Swapping side chains on a nanobody against a Massilia heavy-metal-associated domain

Target, a heavy-metal-associated domain-containing protein from Massilia (possibly one domain of it): MIHQNLQLAGVLDAAGVAKITKALRAIDGVAEAVASDGASRVGIVYDSDSTSAQEIAAVLERAGYPLHDKPKSGGGCCGACGGSGH
Starting binder, a nanobody of 122 residues: QVQLVESGGGSAQPGGSLRLSCAVSGSLAGLVYIGWFRQAPGKQRELVARIIIRKDTANYADSVKGRFTISRDNGWNTVYLQSNSLKPEDSAVYYCNVNLLDPETLEPYNYWGQGTQVTVSS

In silico complex, binder last:
Amino acid sequence: MIHQNLQLAGVLDAAGVAKITKALRAIDGVAEAVASDGASRVGIVYDSDSTSAQEIAAVLERAGYPLHDKPKSGGGCCGACGGSGH
Amino acid sequence: QVQLVESGGGSAQPGGSLRLSCAVSGSLAGLVYIGWFRQAPGKQRELVARIIIRKDTANYADSVKGRFTISRDNGWNTVYLQSNSLKPEDSAVYYCNVNLLDPETLEPYNYWGQGTQVTVSS
Repeated sequence: MIHQNLQLAGVLDAAGVAKITKALRAIDGVAEAVASDGASRVGIVYDSDSTSAQEIAAVLERAGYPLHDKPKSGGGCCGACGGSGH
Repeated sequence: QVQLVESGGGSAQPGGSLRLSCAVSGSLAGLVYIGWFRQAPGKQRELVARIIIRKDTANYADSVKGRFTISRDNGWNTVYLQSNSLKPEDSAVYYCNVNLLDPETLEPYNYWGQGTQVTVSS
């Protein structure tokens, strides 16, 4: 079993906790999912033979709670500035 | 905080059966799974069977499917491994294992028993 702490882009309210824990627990191969109201982290335990980090991320995105781990390039604003003449 | 005591190990003939028991006590908040691992001399510790608490379903290693059955009492005070059609390659120390996910810190914890020897004569 793989244990992972997932960082969300946003902060959970009580409705968000209920929604994502229900959705994650429904995935075949997820043993447990735990989150708290006011937090932006989700603890998950899953079987990598039955599911994947990619499937888990897709479920969270469809639930409206995408992961934070899609970092934008550090020069996103500065890349536009550099391209525009800074 | 969690204490695990295995029993029921011993010697068996090929084709025989043993039932292992694990007495579970202590704080089980955040229990994710409970089960059995085994380790033969010169080998890595390997999964035998576990129960996923939230789903109340069992996972088995391919090497024991159809021969071993994991079960539990309703209070999770005892977990059993019924080991049928035993083979010499089943000879190992069998360990009870508990996995927790702390609901506040999200940290994993694993607890292990002392182990019970299973020996299947060749």

Domains of this family are best known for binding metal ions. All that follows is in silico: a model computed the structures and the outcomes alike, and nothing was measured. Residue numbers run straight along each chain rather than following an antibody scheme.

The site on the target mixes greasy and charged ground. Its strands offer Ala31, Val34, Val42, Gly43 and Val45, with the polar or charged His3, Asn5, Glu32 and Arg41 among them. Met1 sits at the chain's start, and Arg25, Ile27 and Val30 lie to one side. In the starting model, the nanobody's CDR1 placed Val32 against Glu32 and Val45, and Tyr33 against Met1. In CDR2, Arg50 and Ile52 met Met1, Ile52 also reached Ala31, Arg54 formed a salt bridge with Glu32, and Lys55 hydrogen-bonded to the backbone of Ile27 and Val30. In CDR3, Leu101 lay on His3, Val34 and Gly43, Leu106 covered Asn5, Val34, Arg41, Val42 and Gly43 while its backbone hydrogen-bonded to His3, and Pro108 rested on His3.

Step 1 was Ala29→Glu, in CDR1. The small Ala29 had no steady contact with the target. Now, when it comes to Ala29→Glu, predicted binding to the target stayed about where it was. Glu29 made no steady contact either, so its new charge probably had nothing on the target to act on. The swap was not carried forward.

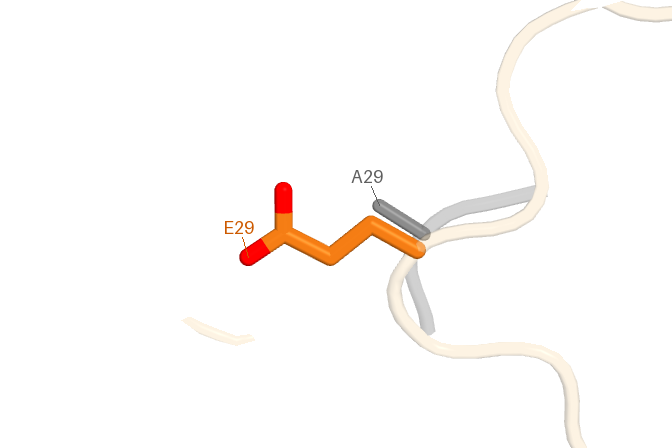
Close-up of Ala29→Glu, with the old side chain in gray and the new one in orange; the target, whose residues are blue in these views, has none close enough to be drawn. The close-ups each come from a single predicted structure, whose polar contacts are dashed; only those that persist from model to model count as bonds in the text.

Step 2 joined Ile53→Val + Thr57→Arg, both in CDR2. Neither old residue touched the target steadily. Relative to the running best, the pair was predicted to make the interaction with the target stronger. Arg57 now formed a salt bridge with the target's Asp28, a natural match of opposite charges, while Val53 still touched nothing. Elsewhere, Leu101 lost His3 and Leu106 lost Asn5. The salt bridge is a tempting explanation, but the swaps came together and neither can be given the credit. Both were carried forward.

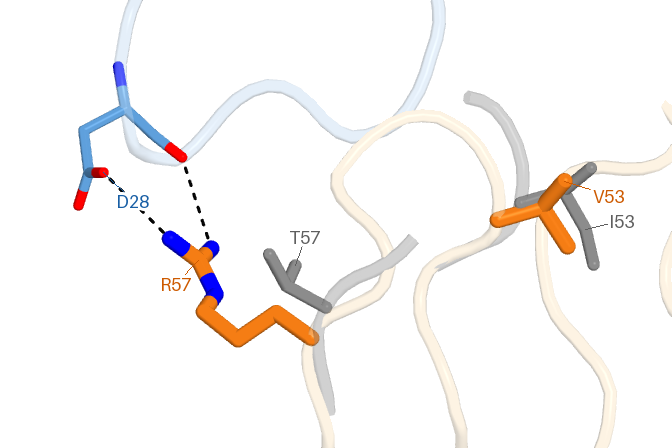
Close-up of Thr57→Arg and Ile53→Val, with the target's Asp28.

Step 3 was Val32→Ala + Leu106→Gln. Val32, in CDR1, lay against the target's Ala31, Glu32 and Val45. Leu106, in CDR3, covered Val34, Arg41, Val42 and Gly43, with its backbone bonded to His3. With both swaps applied, contact with the target was predicted to weaken greatly. The model no longer settled on a trustworthy placement, so there are no new contacts to read. Less greasy surface at two buried spots is a likely cause, though the shares of the two swaps can't be separated. The running best stayed as it was.

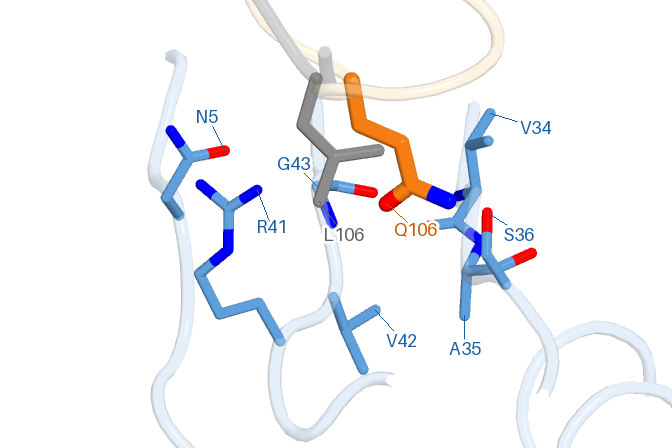
Close-up of Leu106→Gln, laid onto the earlier design's pose, with the target's Asn5, Val34, Ala35, Ser36, Arg41, Val42 and Gly43.

Step 4 was Tyr33→Phe + Arg50→Leu. Both old residues, one in CDR1 and one in CDR2, rested on Met1. Record for Tyr33→Phe + Arg50→Leu, as predicted against the running best: about level with it. Phe33 kept its place on Met1, while Leu50 only grazed it. Tyr33's hydroxyl had no listed partner on the target, which may be why its removal went unnoticed. Neither swap was kept.

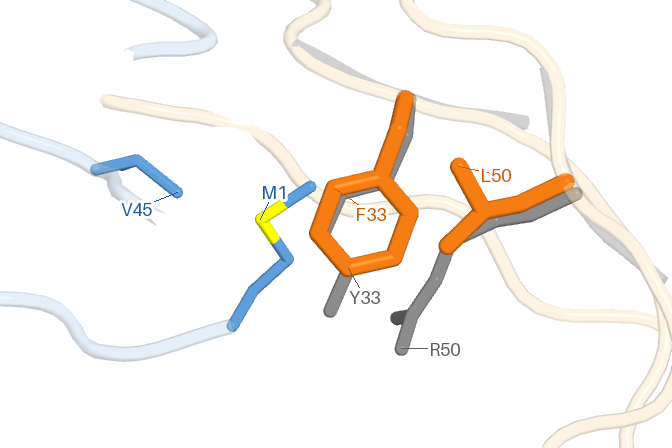
Close-up of Tyr33→Phe and Arg50→Leu, with the target's Met1 and Val45.

Step 5 was Thr105→Asn, in CDR3, where Thr105 made only a glancing contact with Arg41. Under the Thr105→Asn variant, interaction with the target was predicted to be essentially unaffected. Asn105 grazed Arg41 in the same way, and Leu101 picked up Val45. One small polar side chain had replaced another at the rim, so little change is unsurprising. The running best kept Thr105.

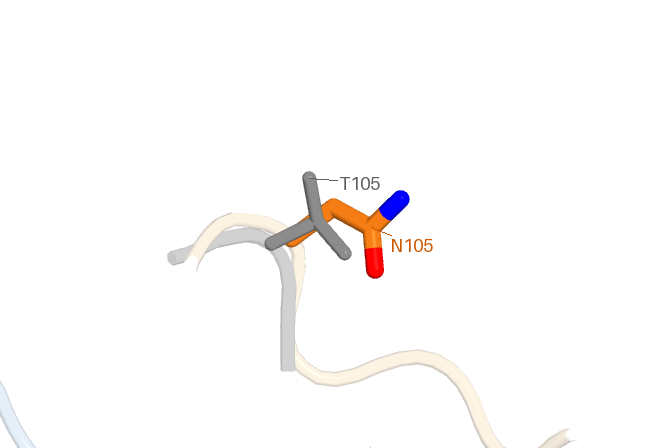
Close-up of Thr105→Asn, with no target residue close enough to be drawn.

Step 6 was Arg54→Ser + Pro103→Met. Arg54, in CDR2, held a salt bridge with Glu32 and also lay against Arg25, a like charge. Pro103, in CDR3, used its backbone to hydrogen-bond with Ser36. Predicted affinity for Arg54→Ser + Pro103→Met: a steep decline from the running best. Ser54 hydrogen-bonded to the backbone of Ala31 but could not replace the salt bridge. Met103 kept the bond to Ser36 and added contact with Val34; Leu101 gained Val45, and Tyr33 lost Met1. Losing the charge pair with Glu32 is the likeliest reason, though the pairing leaves some doubt. Neither swap went forward.

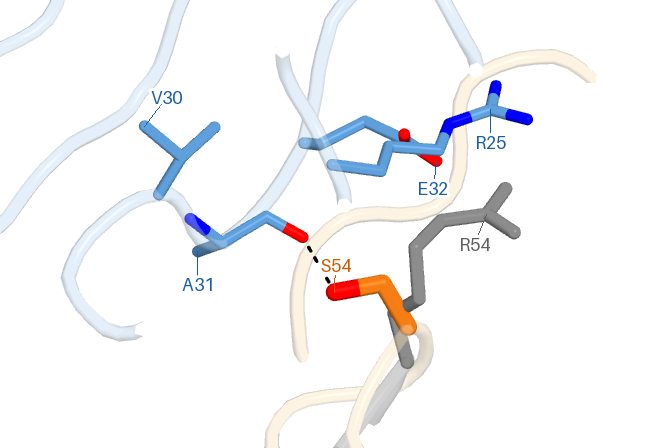
Close-up of Arg54→Ser, with the target's Arg25, Val30, Ala31 and Glu32.

Step 7 was Ile52→Phe + Leu101→Lys. Ile52, in CDR2, sat on Met1 and Ala31; Leu101, in CDR3, sat on Val34 and Gly43. Now, when it comes to Ile52→Phe + Leu101→Lys, predicted binding to the target got far worse. The binder's position became uncertain, leaving no contacts to interpret. A charged Lys facing Val34 would be a poor match, and a bulkier Phe may not fit where Ile did, but nothing here separates the two. The running best was unchanged.

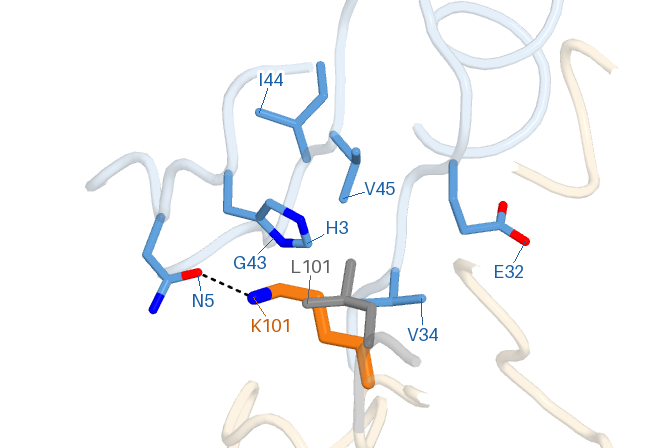
Close-up of Leu101→Lys, with the target's His3, Asn5, Glu32, Val34, Gly43, Ile44 and Val45.

Step 8 was Leu106→Val + Glu107→Pro, neighbours in CDR3. Leu106 covered Val34, Arg41, Val42 and Gly43 and bonded to His3 through its backbone, while Glu107 just brushed Asn5. Relative to the running best, the pair was predicted to make the interaction with the target much weaker. Neither Val106 nor Pro107 held any steady contact, and Pro103's new touch on Val34 did not make up for it. Val is shorter than Leu, and Pro stiffens the chain, so either could have pulled the loop away. Both were dropped.

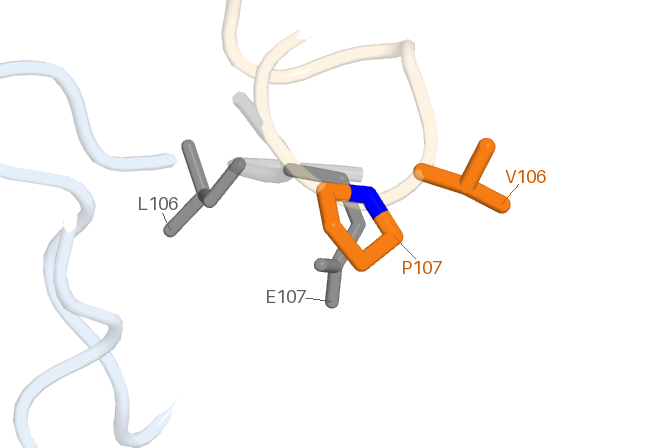
Close-up of Leu106→Val and Glu107→Pro, with the old binder laid onto the new pose and no target residue close enough to be drawn.

Step 9 was Arg57→Ile, a single swap at a CDR2 position changed earlier. Arg57 held the salt bridge with Asp28. With Arg57→Ile applied, contact with the target was predicted to persist about unchanged. Ile57 touched nothing steadily, and Leu101 regained His3. The salt bridge therefore seems worth little more than an Ile here, perhaps because it sits at the edge, which is a further reason not to credit it for step 2. Arg57 stayed in the running best.

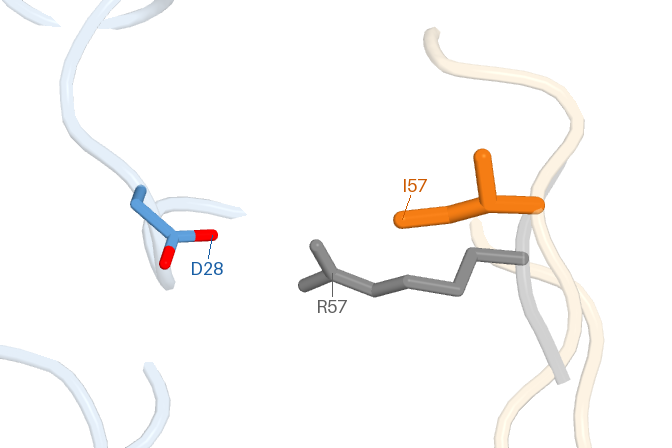
Close-up of Arg57→Ile, with the target's Asp28.

Step 10 was Thr105→Asp, back at the CDR3 residue that only skimmed Arg41. Record for Thr105→Asp, as predicted against the running best: it roughly matches. Asp105 made a light touch on Asn5 instead, Leu101 gained Ile44, and Glu107 gained a hydrogen bond to Asn5. Asp could in principle have paired with Arg41, but no such salt bridge formed. Thr105 remained.

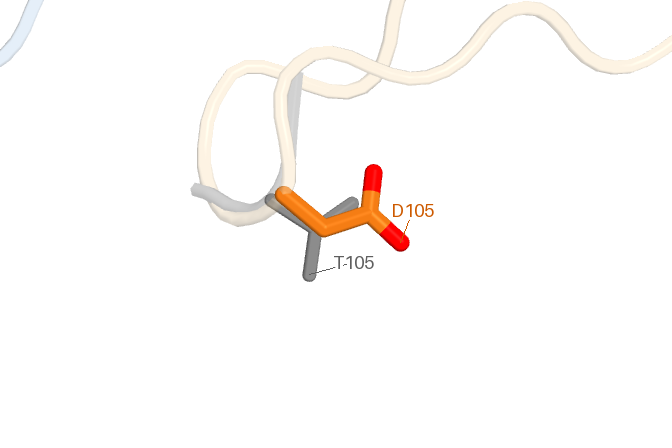
Close-up of Thr105→Asp, with no target residue close enough to be drawn.

Step 11 was Arg50→Tyr + Pro103→Leu. Arg50 lay on Met1, and Pro103's backbone held Ser36. Under the Arg50→Tyr + Pro103→Leu variant, interaction with the target was predicted to be disfavoured. Tyr50 still lay on Met1. Leu103 reached Val34 but lost the hydrogen bond to Ser36, while Leu106 gained Asn5. The lost bond may be part of the reason, though Tyr50 can't be cleared. Neither swap was carried forward.

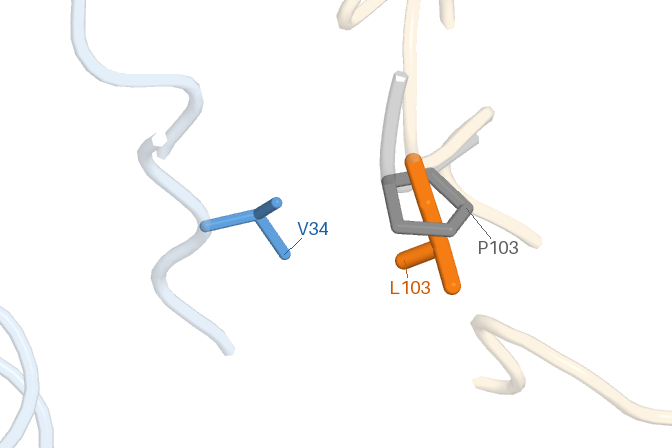
Close-up of Pro103→Leu, with the target's Val34.

Step 12 was Tyr33→Phe + Pro108→Val. Tyr33 rested on Met1 and Pro108 on His3. Predicted affinity for Tyr33→Phe + Pro108→Val: an improvement over the running best. Phe33 now touched Ala31 and Val45 as well as Met1, and Val108 stayed on His3. Lys55 also reached Asp28, and Leu101 reached Glu32 and Ile44. An aromatic ring without a hydroxyl suits such nonpolar neighbours, but the same Phe33 brought no gain beside Leu50 in step 4, so the credit stays shared. Both swaps joined the running best.

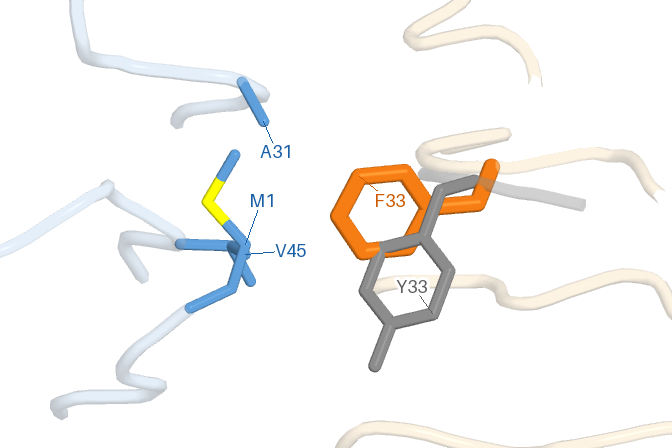
Close-up of Tyr33→Phe, with the target's Met1, Ala31 and Val45.

Step 13 was Gly30→Lys + Leu31→Asp, in CDR1. Both old residues came only lightly near Glu32. Now, when it comes to Gly30→Lys + Leu31→Asp, predicted binding to the target became far worse. No dependable arrangement came out of the model. Asp31 would put a negative charge near the negative Glu32, a plausible problem, though Lys30 changed at the same time. The running best kept Gly30 and Leu31.

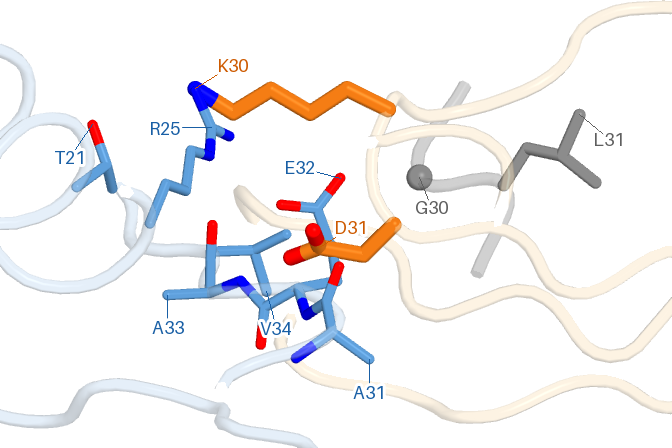
Close-up of Leu31→Asp and Gly30→Lys, laid onto the earlier design's pose, with the target's Thr21, Arg25, Ala31, Glu32, Ala33 and Val34.

Step 14 was Arg50→Asp + Leu106→Ile. Arg50 now made only slight contact with Met1. Leu106 covered Asn5, Val34, Arg41, Val42 and Gly43, with its backbone bonded to His3. Relative to the running best, the pair was predicted to make the interaction with the target far weaker. Again the pose could not be trusted. Ile is as greasy as Leu but branches differently, so shape may matter at 106; the charge reversal at 50 is an equally open explanation. Both were left behind.

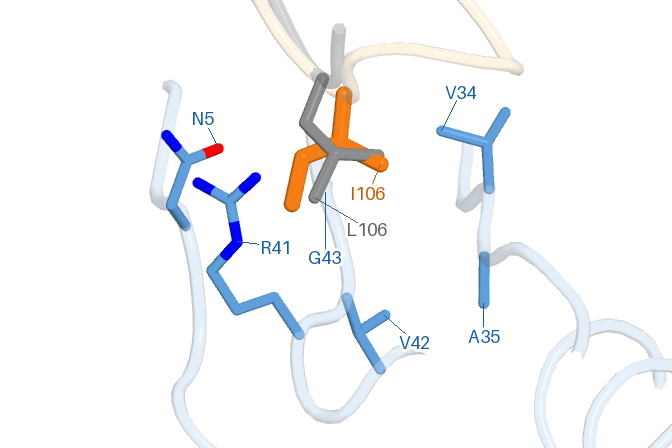
Close-up of Leu106→Ile, with the target's Asn5, Val34, Ala35, Arg41, Val42 and Gly43.

Step 15 was Leu100→Glu + Val108→Ala, both in CDR3. Leu100 had no steady contact, and Val108 lay on His3. With both applied, contact with the target was predicted to weaken. Glu100 touched nothing and Ala108 still met His3. Val32 gained Ala31, but Phe33 lost Ala31 and Val45, and Lys55 lost Asp28. Ala offers less surface than Val, which may have contributed, but the effect of Glu100 is not isolated. Val108 and Leu100 stayed.

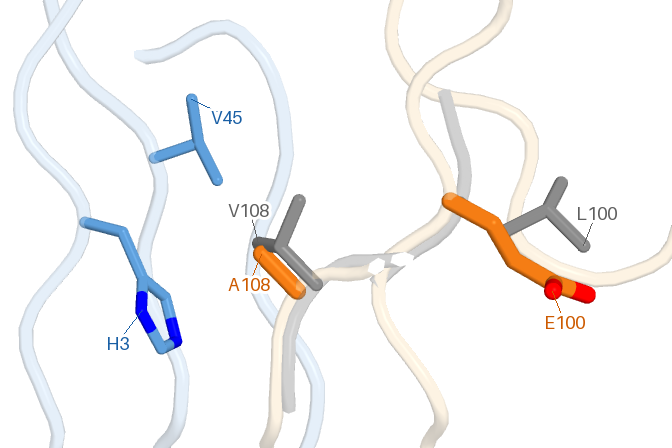
Close-up of Val108→Ala and Leu100→Glu, with the target's His3 and Val45.

Step 16 was Phe33→Leu + Leu106→Glu. Phe33 touched Met1, Ala31 and Val45; Leu106 had the same broad set of contacts as in step 14. Record for Phe33→Leu + Leu106→Glu, as predicted against the running best: it falls short. Leu33 kept only Met1. Glu106 formed a salt bridge with Arg41 and backbone hydrogen bonds to His3 and Asn5, yet gave up its contact with Val42. Val32 gained Ala31, and Lys55 exchanged its contact with Asp28's side for a hydrogen bond to that residue's backbone. The new charge pair evidently did not offset the rest, perhaps because nonpolar contact was lost. The running best held.

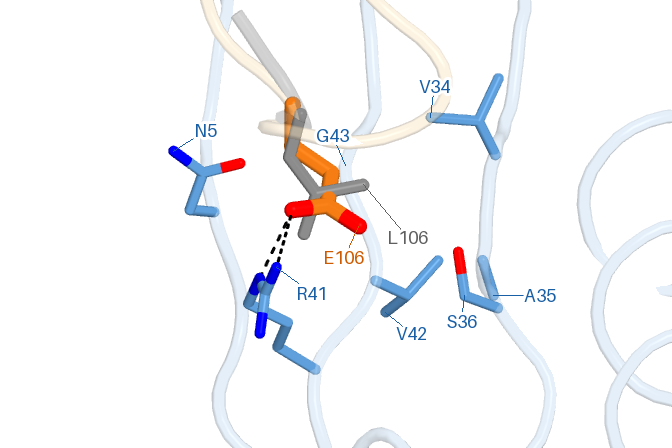
Close-up of Leu106→Glu, with the target's Asn5, Val34, Ala35, Ser36, Arg41, Val42 and Gly43.

Step 17 was Ile52→Asp + Pro103→Lys. Ile52 rested on Ala31; Pro103 lay on Val34 and held Ser36 through its backbone. Under the Ile52→Asp + Pro103→Lys variant, interaction with the target was predicted to be strongly disfavoured. The model offered no reliable pose. Both swaps put a charge where the target is nonpolar, a likely source of trouble, though which cost more is unknown. Neither was kept.

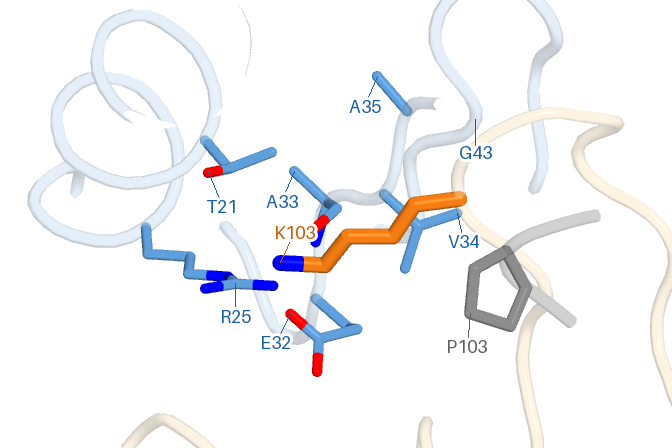
Close-up of Pro103→Lys, laid onto the earlier design's pose, with the target's Thr21, Arg25, Glu32, Ala33, Val34, Ala35 and Gly43.

Step 18 was Leu31→Val, alone, in CDR1, where Leu31 only skimmed Glu32. Predicted affinity for Leu31→Val: an improvement over the running best. Val31 skimmed Glu32 just as lightly, and Phe33 even lost Ala31 and Val45. The contacts do not explain this gain. As a single swap, though, it owns the result, and Val31 was carried forward.

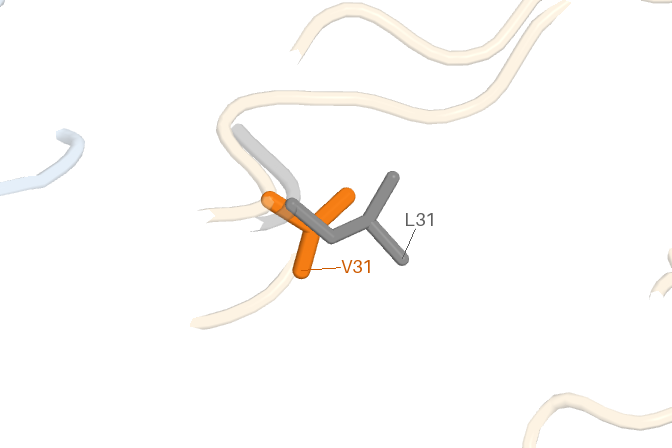
Close-up of Leu31→Val, with no target residue close enough to be drawn.

Step 19 was Arg54→Tyr + Lys55→Glu, side by side in CDR2. Arg54 held its salt bridge with Glu32 and lay near Arg25; Lys55 hydrogen-bonded to the backbone of Arg25 and Ile27 and touched Asp28. Now, when it comes to Arg54→Tyr + Lys55→Glu, predicted binding to the target fell far below the running best. No confident placement remained. The pair removed two positive charges beside Glu32 and Asp28 and added a negative one, which probably hurt. The running best was left unchanged.

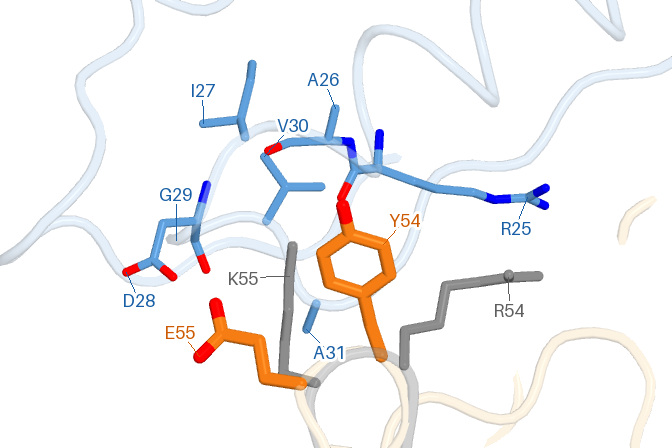
Close-up of Arg54→Tyr and Lys55→Glu, laid onto the earlier design's pose, with the target's Arg25, Ala26, Ile27, Asp28, Gly29, Val30 and Ala31.

The overall best is therefore the design from step 18, which carries Leu31→Val, Tyr33→Phe, Ile53→Val, Thr57→Arg and Pro108→Val. It was predicted to bind far better than the start, with a confidently modelled interface.

Final binder: QVQLVESGGGSAQPGGSLRLSCAVSGSLAGVVFIGWFRQAPGKQRELVARIIVRKDRANYADSVKGRFTISRDNGWNTVYLQSNSLKPEDSAVYYCNVNLLDPETLEVYNYWGQGTQVTVSS

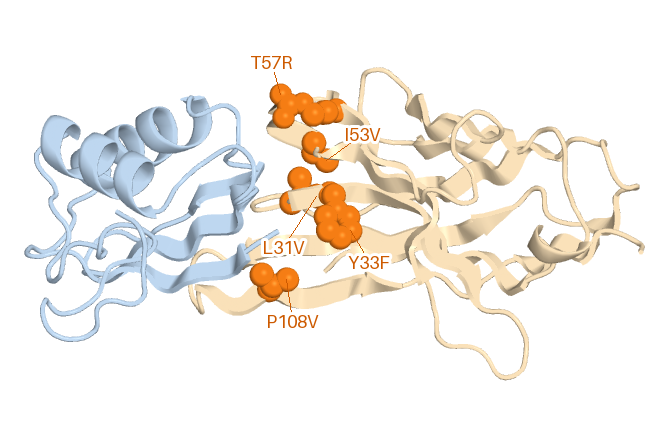
The whole final complex, with the target in pale blue, the binder in pale orange, and the side chains that differ from the start as orange spheres.

What does this target want from a binder? The predictions favor a greasy CDR3 centred on Leu101 and Leu106, set against Val34, Val42, Gly43 and Ile44. All four replacements at 106 (Gln, Val, Ile and Glu) came out worse, even the one that paired with Arg41, though each had a partner swap. Lys at 101 also failed in company. Pro103 is best left alone: Met, Leu and Lys all accompanied losses. At 108, Val on His3 looks good and Ala less so, again with shared credit.

In CDR2, the predictions favor a positive Arg54 facing Glu32, a Lys55 reaching the backbone near Ile27, and a nonpolar Ile52 of moderate size against Met1 and Ala31. In CDR1, they favor Val32 and an aromatic residue at 33, with Phe at least as good as Tyr, and Val at 31, the one gain that rests on a single swap.

Some positions are forgiving. Ala29 and Thr105 took polar or charged swaps with little effect, and Arg57 could become Ile at no clear cost. What to avoid is charge placed against the nonpolar strands, negative charge near Glu32 and Asp28, and trimming or reshaping Leu106. A new salt bridge is no guarantee of a gain: on this surface, the predictions reward keeping the greasy core covered first.